Design review of a nanobody against a bacterial carboxymuconolactone decarboxylase-like protein

The starting design is a 112-residue nanobody that sits against a largely helical surface of its target, a bacterial carboxymuconolactone decarboxylase-like domain-containing protein. All structures and binding changes described here are computational predictions, not laboratory observations.

Target sequence: MKDYFDNMDVIEENLKYFTTNHEEVYKAYERYGKLVHESGPLDQKICWLIKIALSTASQYPFALRTHILKALKSGCSKEEIEHAIMLVAPTAGFPKTMEGILILRKVMEEVG

Starting design: EVQLVESGGGLVQAGGSLRLSCVASGIGALLYDAAWYRQPPGNERDWVATIRLKKPTYADSVKGRFTVSRDNAKNTLYLQMNSLEPEDTATYYCWDLIDPIWGQGTLVTVSS

The two are predicted to dock like this:
């Protein structure tokens, strides 16, 4: 089975590099993301479910994994997350949805 | 929002052991992916160990001596440090990889 996350140690090191060497840019990036989430009436659960669908459709496995974990931290259930992923299929295609379901299943096996 | 508080540091003789704790608090204080870093006196912050869900990884300098673990019920990350050497002297920080924030640090001093 393909391991979508073989490069996580490299990604962590790169994040540390960026947050250390471009701290103010990183703070502005995080501030911007927070303001976008807070800019309208959608609660945090719904915001993360939308971003899960976007990262599924964009085929960004690292972003999808992070968005799933953020959704779980916000109180989303596995069933809510799975539904958001399934909604991708009619719009962006079944193969992307199947990749998203696989990633969700891998994350859920390891969360417990 | 999420806050990280490290504890358990102190003075220990070479060959001794310490266990560090990092308690996460606040809304969404679940440490799914988290890391320990250390900053030796006068040096940059170096990676020590990461736990991604259930999968730990370690810097070569600490493999076999340090163990990272997590207690989800207590939102606490642990670092068990055995066979301590004077070179392990540093301020130890925990880092939430999902909500990228740092704790305040806890000082570990290993005397010869």
């Amino acid at each position: 089975m393909k391991d979508y996350f073989d490069n996580m140690d490299v990604i962590e090191e790169n994040l540390k590099y960026f947050t250390t060497n471009h701290e103010e840019v990183y703070k502005a990036y995080e501030r911007y993301g927070k303001l976008v989430h807070e800019s309208g009436p959608l609660d945090q659960k719904i915001c993360w479910l939308i971003k899960i669908a976007l990262s599924t459709a964009s085929q960004y496995p690292f972003a999808l994994r992070t968005h799933i974990l953020k959704a779980l931290k916000s109180g989303c259930s596995k069933e809510e997350i799975e539904h958001a992923i399934m909604l991708v299929a009619p719009t962006a295609g079944f193969p992307k949805t199947m990749e998203g379901i696989l990633i969700l299943r891998k994350v859920m096996e390891e969360v417990g | 929002e999420v806050q990280l508080v490290e504890s358990g540091g102190g003075l220990v003789q070479a060959g001794g052991s310490l266990r560090l704790s990092c308690v996460a608090s606040g809304i969404g204080a679940l440490l799914y992916d988290a890391a320990w870093y250390r900053q030796p006196p006068g040096n940059e912050r170096d990676w020590v160990a990461t736990i991604r869900l259930k999968k730990p990884t370690y810097a070569d300098s600490v493999k076999g001596r340090f163990t990272v673990s997590r207690d989800n019920a207590k939102n606490t990350l642990y670092l068990q440090m055995n066979s301590l050497e004077p070179e392990d002297t540093a301020t130890y920080y925990c880092w939430d990889l999902i909500d990228p924030i740092w704790g305040q640090g806890t000082l570990v001093t290993v005397s010869s």

Numbering runs sequentially along each chain and follows no antibody scheme. In CDR1, binder Y32 lies against target L69, L72, K73 and V111, D33 forms a salt bridge with target R65, and the backbones of G28 and L30 hydrogen-bond to target K73. In CDR2, T50 and R52 engage target E12, while L53 and K54 rest near target E110. In CDR3, D96 pairs with target K73, D99 pairs with target K70 and K73, and I98 leans on target L69 and K70. The binder's framework also reaches target E12 and K16.

Each round mutates the incumbent, meaning the best design so far, and is judged against it.

Round 1 combines L30F in CDR1 with I98F in CDR3 and is predicted to be very harmful. The original side chains fit against target K73, L69 and K70, whereas the variant has no reliable placement. The rings may be too bulky here, though neither can be blamed alone.

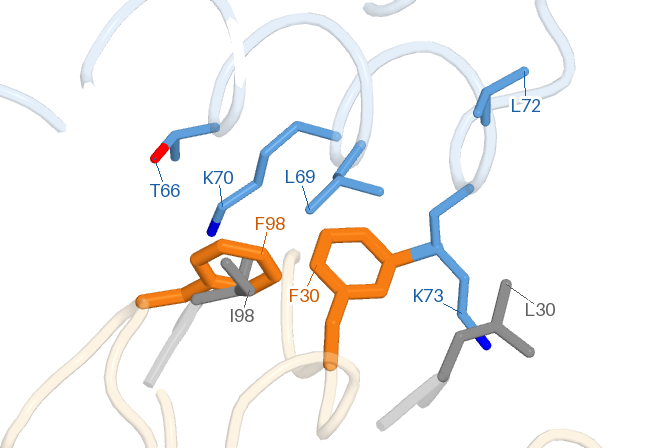
I98F and L30F near target L69, K70 and K73, with old side chains gray, new ones orange and target residues blue. Here and below, any dashes link polar atoms that lie close in one sampled model; the text follows the consensus of the predictions, so the two can differ.

In round 2, G28D in CDR1 and P100S in CDR3 are predicted to be harmless, but bring no gain. D28 touches target K73 without glycine's backbone hydrogen bond, and S100 only grazes target Y26, where proline rested. Hydrogen bonds to target E12 and K16 also disappear at little apparent cost. The starting design stays.

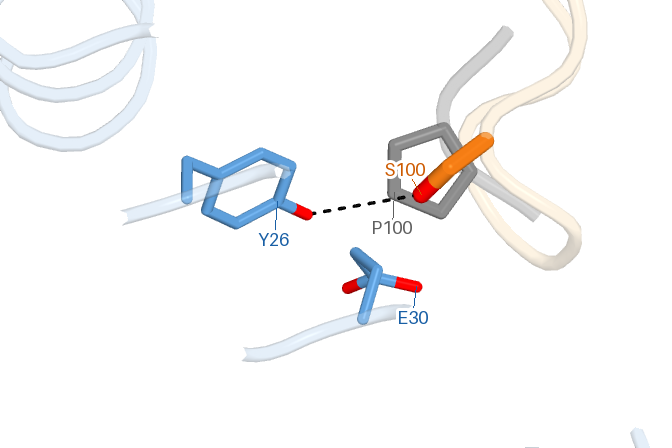
P100S beside target Y26 and E30.

Round 3 tries Y32R with R52F, and the prediction is severe harm. Y32 covered the mostly nonpolar patch around target L69, and R52 paired with target E12. No dependable pose remains, plausibly because a charge now faces the greasy patch while an uncharged ring faces the acid.

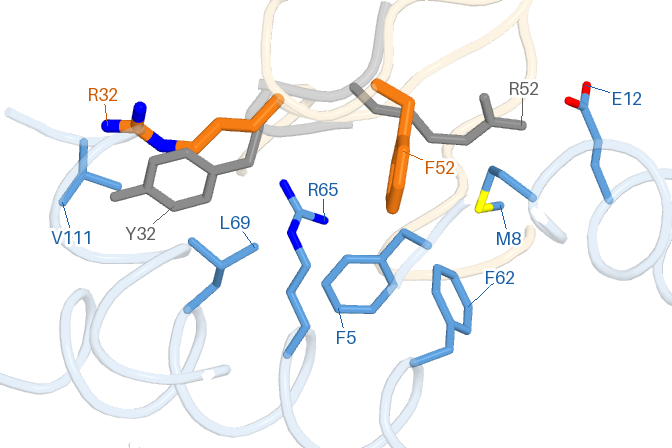
R52F and Y32R among target M8, E12, R65 and L69.

D33E and the CDR2 mutation K55Y, in round 4, are predicted to be strongly harmful. D33 was paired with target R65, K55 had no steady partner, and the variant's position is uncertain. A longer acid may spoil the salt bridge's geometry, but the tyrosine could also be responsible.

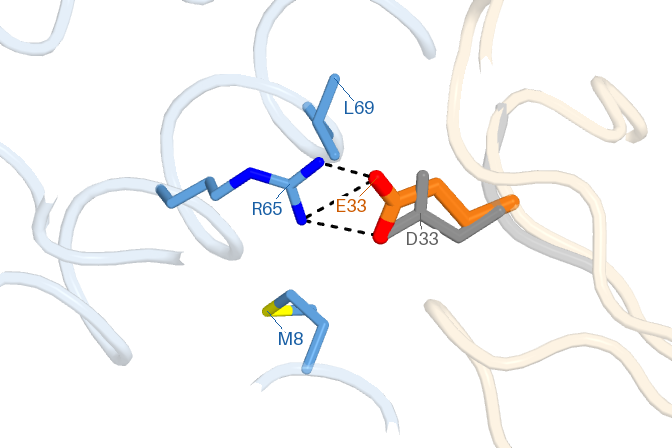
D33E near target M8, R65 and L69.

Round 5 brings L30P and T50K, which are predicted to be helpful. P30 keeps the backbone hydrogen bond to target K73, while K50 replaces threonine's hydrogen bond to target E12 with a salt bridge. Binder R52 also gains a salt bridge to target D9, although framework Y37 and R45 lose contacts. Better charge matching at this acidic patch is a likely explanation, and both mutations enter the incumbent.

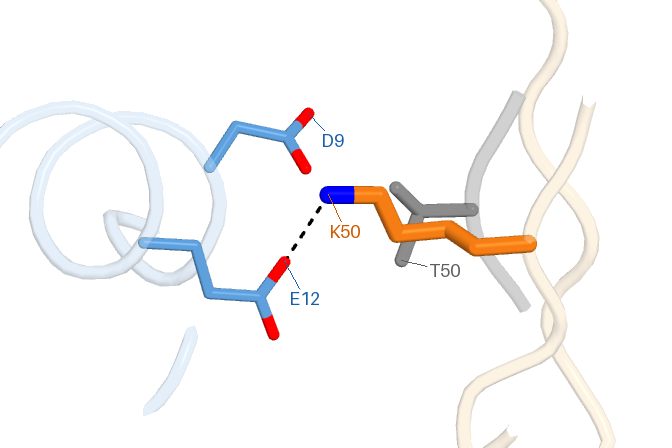
T50K beside target D9 and E12.

For round 6, Y32K, K55H and D96W are together predicted to be very harmful. They remove the ring lying on target L69 and L72 and an acid paired with target K73, and no credible complex emerges. Either loss could matter, whereas K55 had no stable contact to lose.

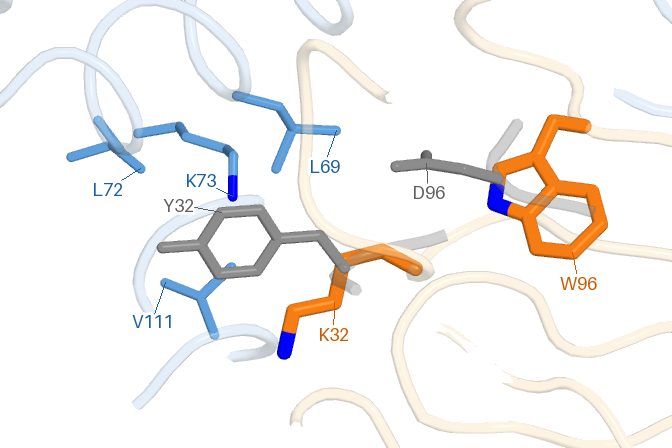
Y32K and D96W with target L69, L72, K73 and V111.

Round 7 makes T57S in CDR2 and L97V and D99H in CDR3, a set predicted to do great harm. T57 and L97 only brushed target D9 and E12, but D99 bridged target K70 and K73. Losing that negative charge is the natural suspect, though the variant offers no trustworthy pose to check.

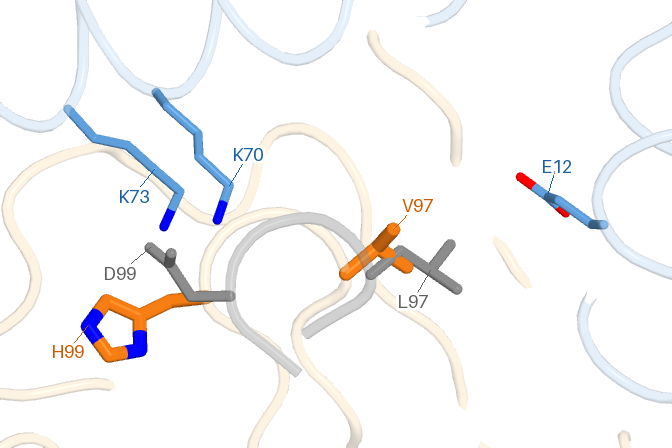
D99H and L97V, laid onto the earlier design's pose, near target E12, K70 and K73.

Y32F and L53Y make up round 8 and are predicted to be highly harmful. One removes a hydroxyl from the ring beside target L69 and K73. The other enlarges a side chain nestled among target R65, V107, E110 and V111. Crowding is plausible, but the variant cannot be placed with confidence.

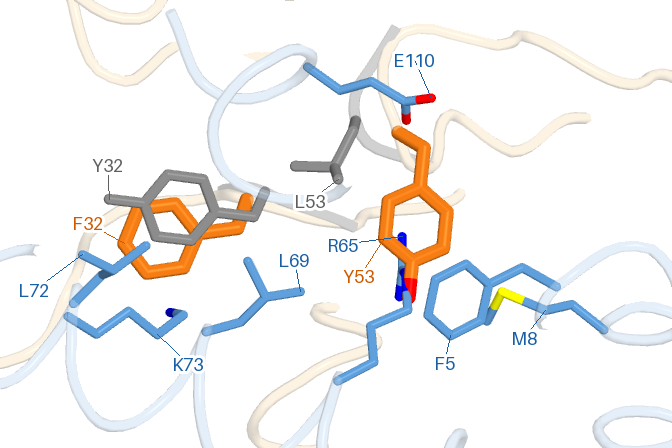
L53Y and Y32F, overlaid on the earlier design's pose, with target R65, L69, K73 and E110.

Round 9 tests K54Y alone, and it is predicted to be very harmful. K54 lay against target E110, and with tyrosine the binder has no well-defined pose. This isolated change suggests that the acidic end of the target chain prefers a flexible, positive neighbor to a rigid ring.

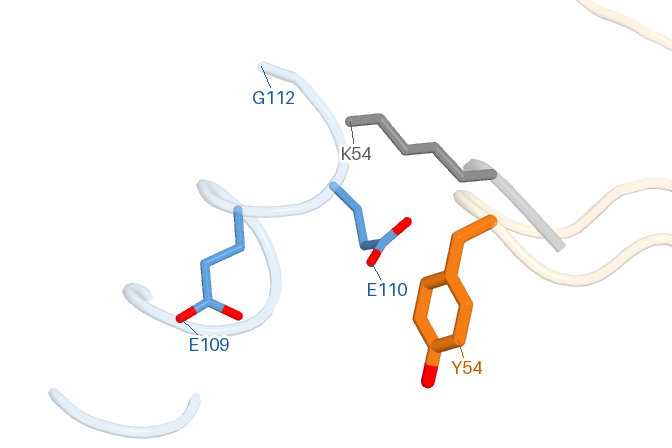
K54Y beside target E109, E110 and G112.

In round 10, K50F, R52K and L97W are predicted to be harmful. F50 and W97 both lie against target E12, and K52 keeps the salt bridge to target D9, but neither position 50 nor 52 now pairs its charge with E12. Aromatic contact seems a poor substitute for that pairing.

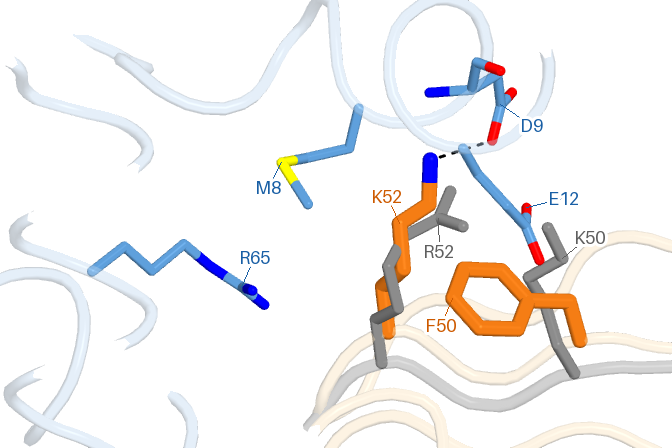
R52K and K50F near target M8, D9 and E12.

Round 11 introduces P30Q, K50H and D99Q, with severe harm predicted. P30 held target K73 through its backbone, K50 paired with target E12, and D99 with target K70 and K73. The variant finds no convincing placement, perhaps because largely neutral replacements weaken both charged regions at once.

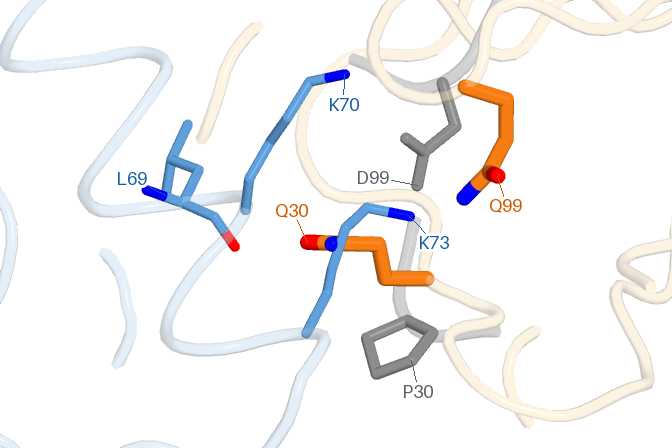
P30Q and D99Q, laid onto the earlier design's pose, beside target L69, K70 and K73.

The round 12 mutations, G28N, Y32P and I98V, are predicted to be strongly harmful. All the original residues met target K73, and Y32 and I98 also covered target L69. Smaller side chains would cover less, and proline could reshape CDR1, but the modelled complex is too uncertain to tell.

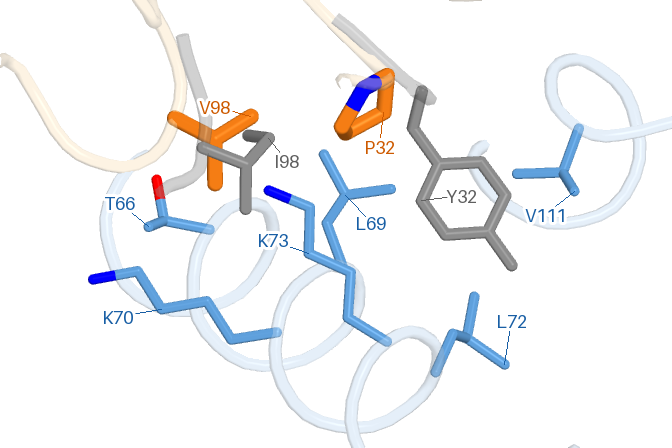
I98V and Y32P among target L69, K70, L72 and K73.

Round 13 joins G28E, K50R and R52H and is predicted to be very harmful. In the incumbent, G28 bonds to target K73, K50 pairs with target E12, and R52 with target D9 and E12. No reliable pose survives. Histidine's shorter reach and weaker charge may contribute, so this says little about arginine at 50 alone.

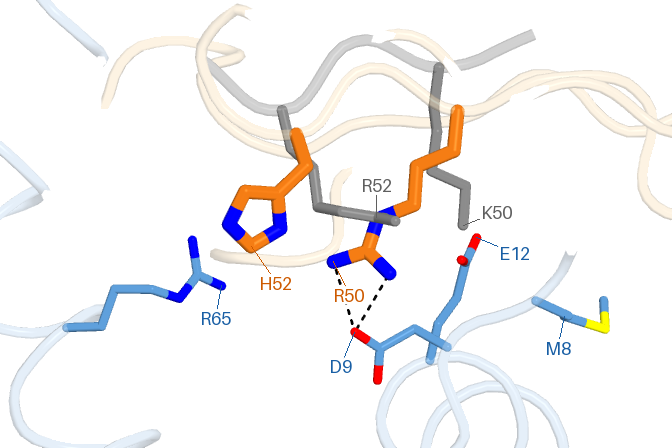
R52H and K50R near target M8, D9 and E12.

P100K, the sole mutation in round 14, is predicted to be greatly helpful and is carried forward. Proline only skimmed target E30, and lysine only skims target L15, so the contacts do not explain the gain. Since serine here brought no improvement alongside G28D, lysine's charge or length may matter more than the removal of proline.

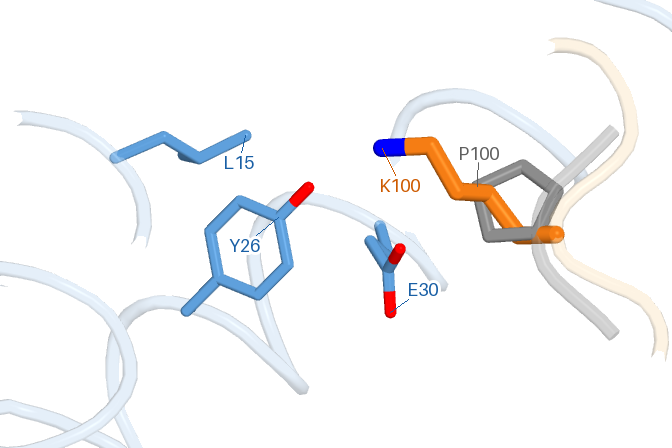
P100K with target L15, Y26 and E30.

Round 15 adds A34V in CDR1, K55R and I98L, a combination predicted to be helpful. Unlike the lysine before it, R55 forms a salt bridge with target E110, despite lying near the like charge of target K106. L98 keeps contact with target L69 and K73 and its backbone bond to target K70, while position 34 still has no steady partner. Binder K100 now pairs with target E30, and L53 exchanges target V107 for L69. The new salt bridges may account for the gain, but no mutation is isolated, and all three join the incumbent.

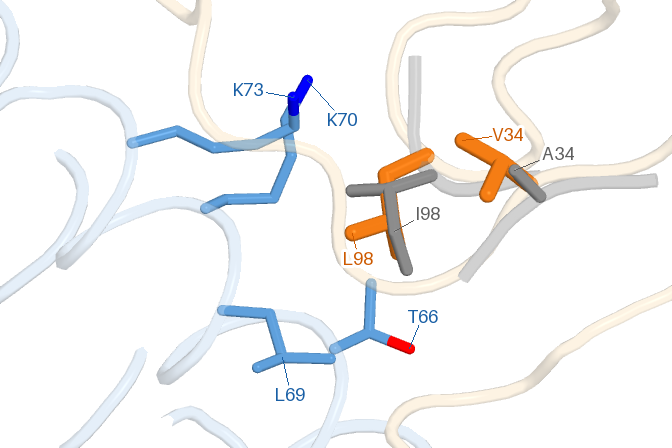
I98L and A34V with target T66, L69, K70 and K73.

In round 16, Y32H and K54E are predicted to be severely harmful. A smaller, more polar ring replaces the tyrosine on target L69 and L72, and an acid replaces the lysine beside target E110. Poorer packing and charge repulsion could each explain why the pose becomes unreliable.

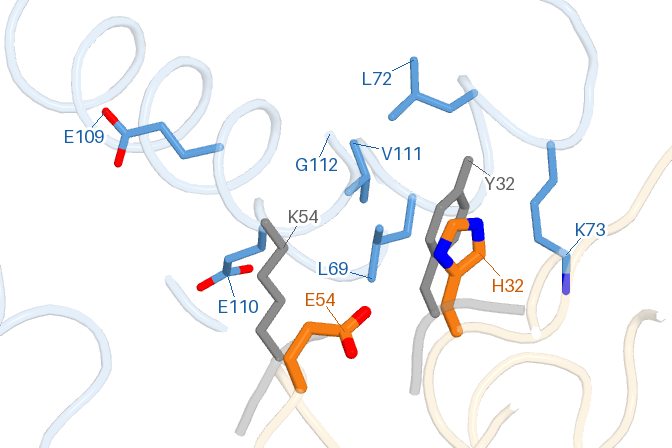
Y32H and K54E near target L69, L72, E110 and V111.

Round 17 applies Y32F, L53Y and R55K, which are predicted to be harmful. F32 keeps the tyrosine's partners, but Y53 leaves target L69, E110 and V111 and lies against target M8 and R65. K55 loses the salt bridge to target E110. These changes point toward positions 53 and 55, without clearing F32.

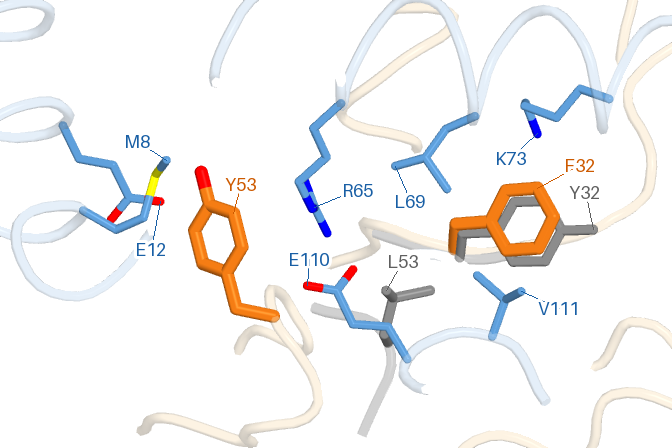
L53Y and Y32F near target M8, R65, L69 and E110, with the old binder laid onto the new pose.

K54R and D99E, in round 18, are predicted to be harmless, leaving the design about level. R54 stays against target E110 and adds hydrogen bonds to the target backbone at E110 and G112, while E99 preserves the salt bridges to target K70 and K73. Both positions appear to tolerate a change that conserves charge. The incumbent stays.

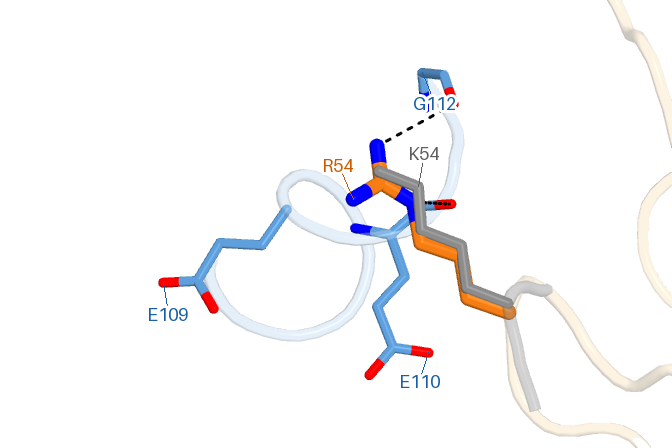
K54R beside target E109, E110 and G112.

The best design overall is the one from round 15, carrying L30P, A34V, T50K, K55R, I98L and P100K. It is predicted to be far better than the start, and its interface is modelled with confidence.

Final design: EVQLVESGGGLVQAGGSLRLSCVASGIGAPLYDVAWYRQPPGNERDWVAKIRLKRPTYADSVKGRFTVSRDNAKNTLYLQMNSLEPEDTATYYCWDLLDKIWGQGTLVTVSS

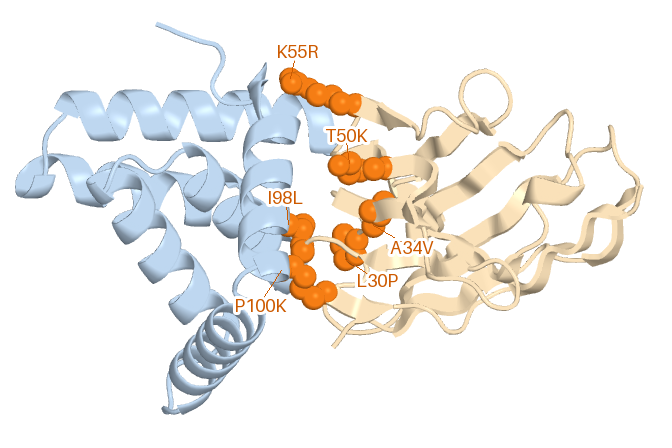
The whole final complex, with the target pale blue, the binder pale orange and side chains that differ from the start as orange spheres.

The predictions favor a binder that covers the target's nonpolar patch and matches the charges around it. Binder Y32, L53 and L98 carry the packing over target L69, L72 and V111, with tyrosine favored at 32 and medium-sized aliphatic side chains at 53 and 98. The target's basic R65, K70 and K73 are best met by acids at binder 33, 96 and 99, supported by backbone hydrogen bonds from G28 and P30. Its acids call for positive side chains: binder K50 and R52 at target E12, lysine or arginine at 54 and arginine at 55 near target E110, and K100 toward target E30.

The predictions disfavor tyrosine at binder 54, which is the only harm traced to a single mutation. Judging from combined mutations, they also argue against large rings at 53 or 98, replacing Y32, neutralizing the charged positions, and placing an acid beside target E110.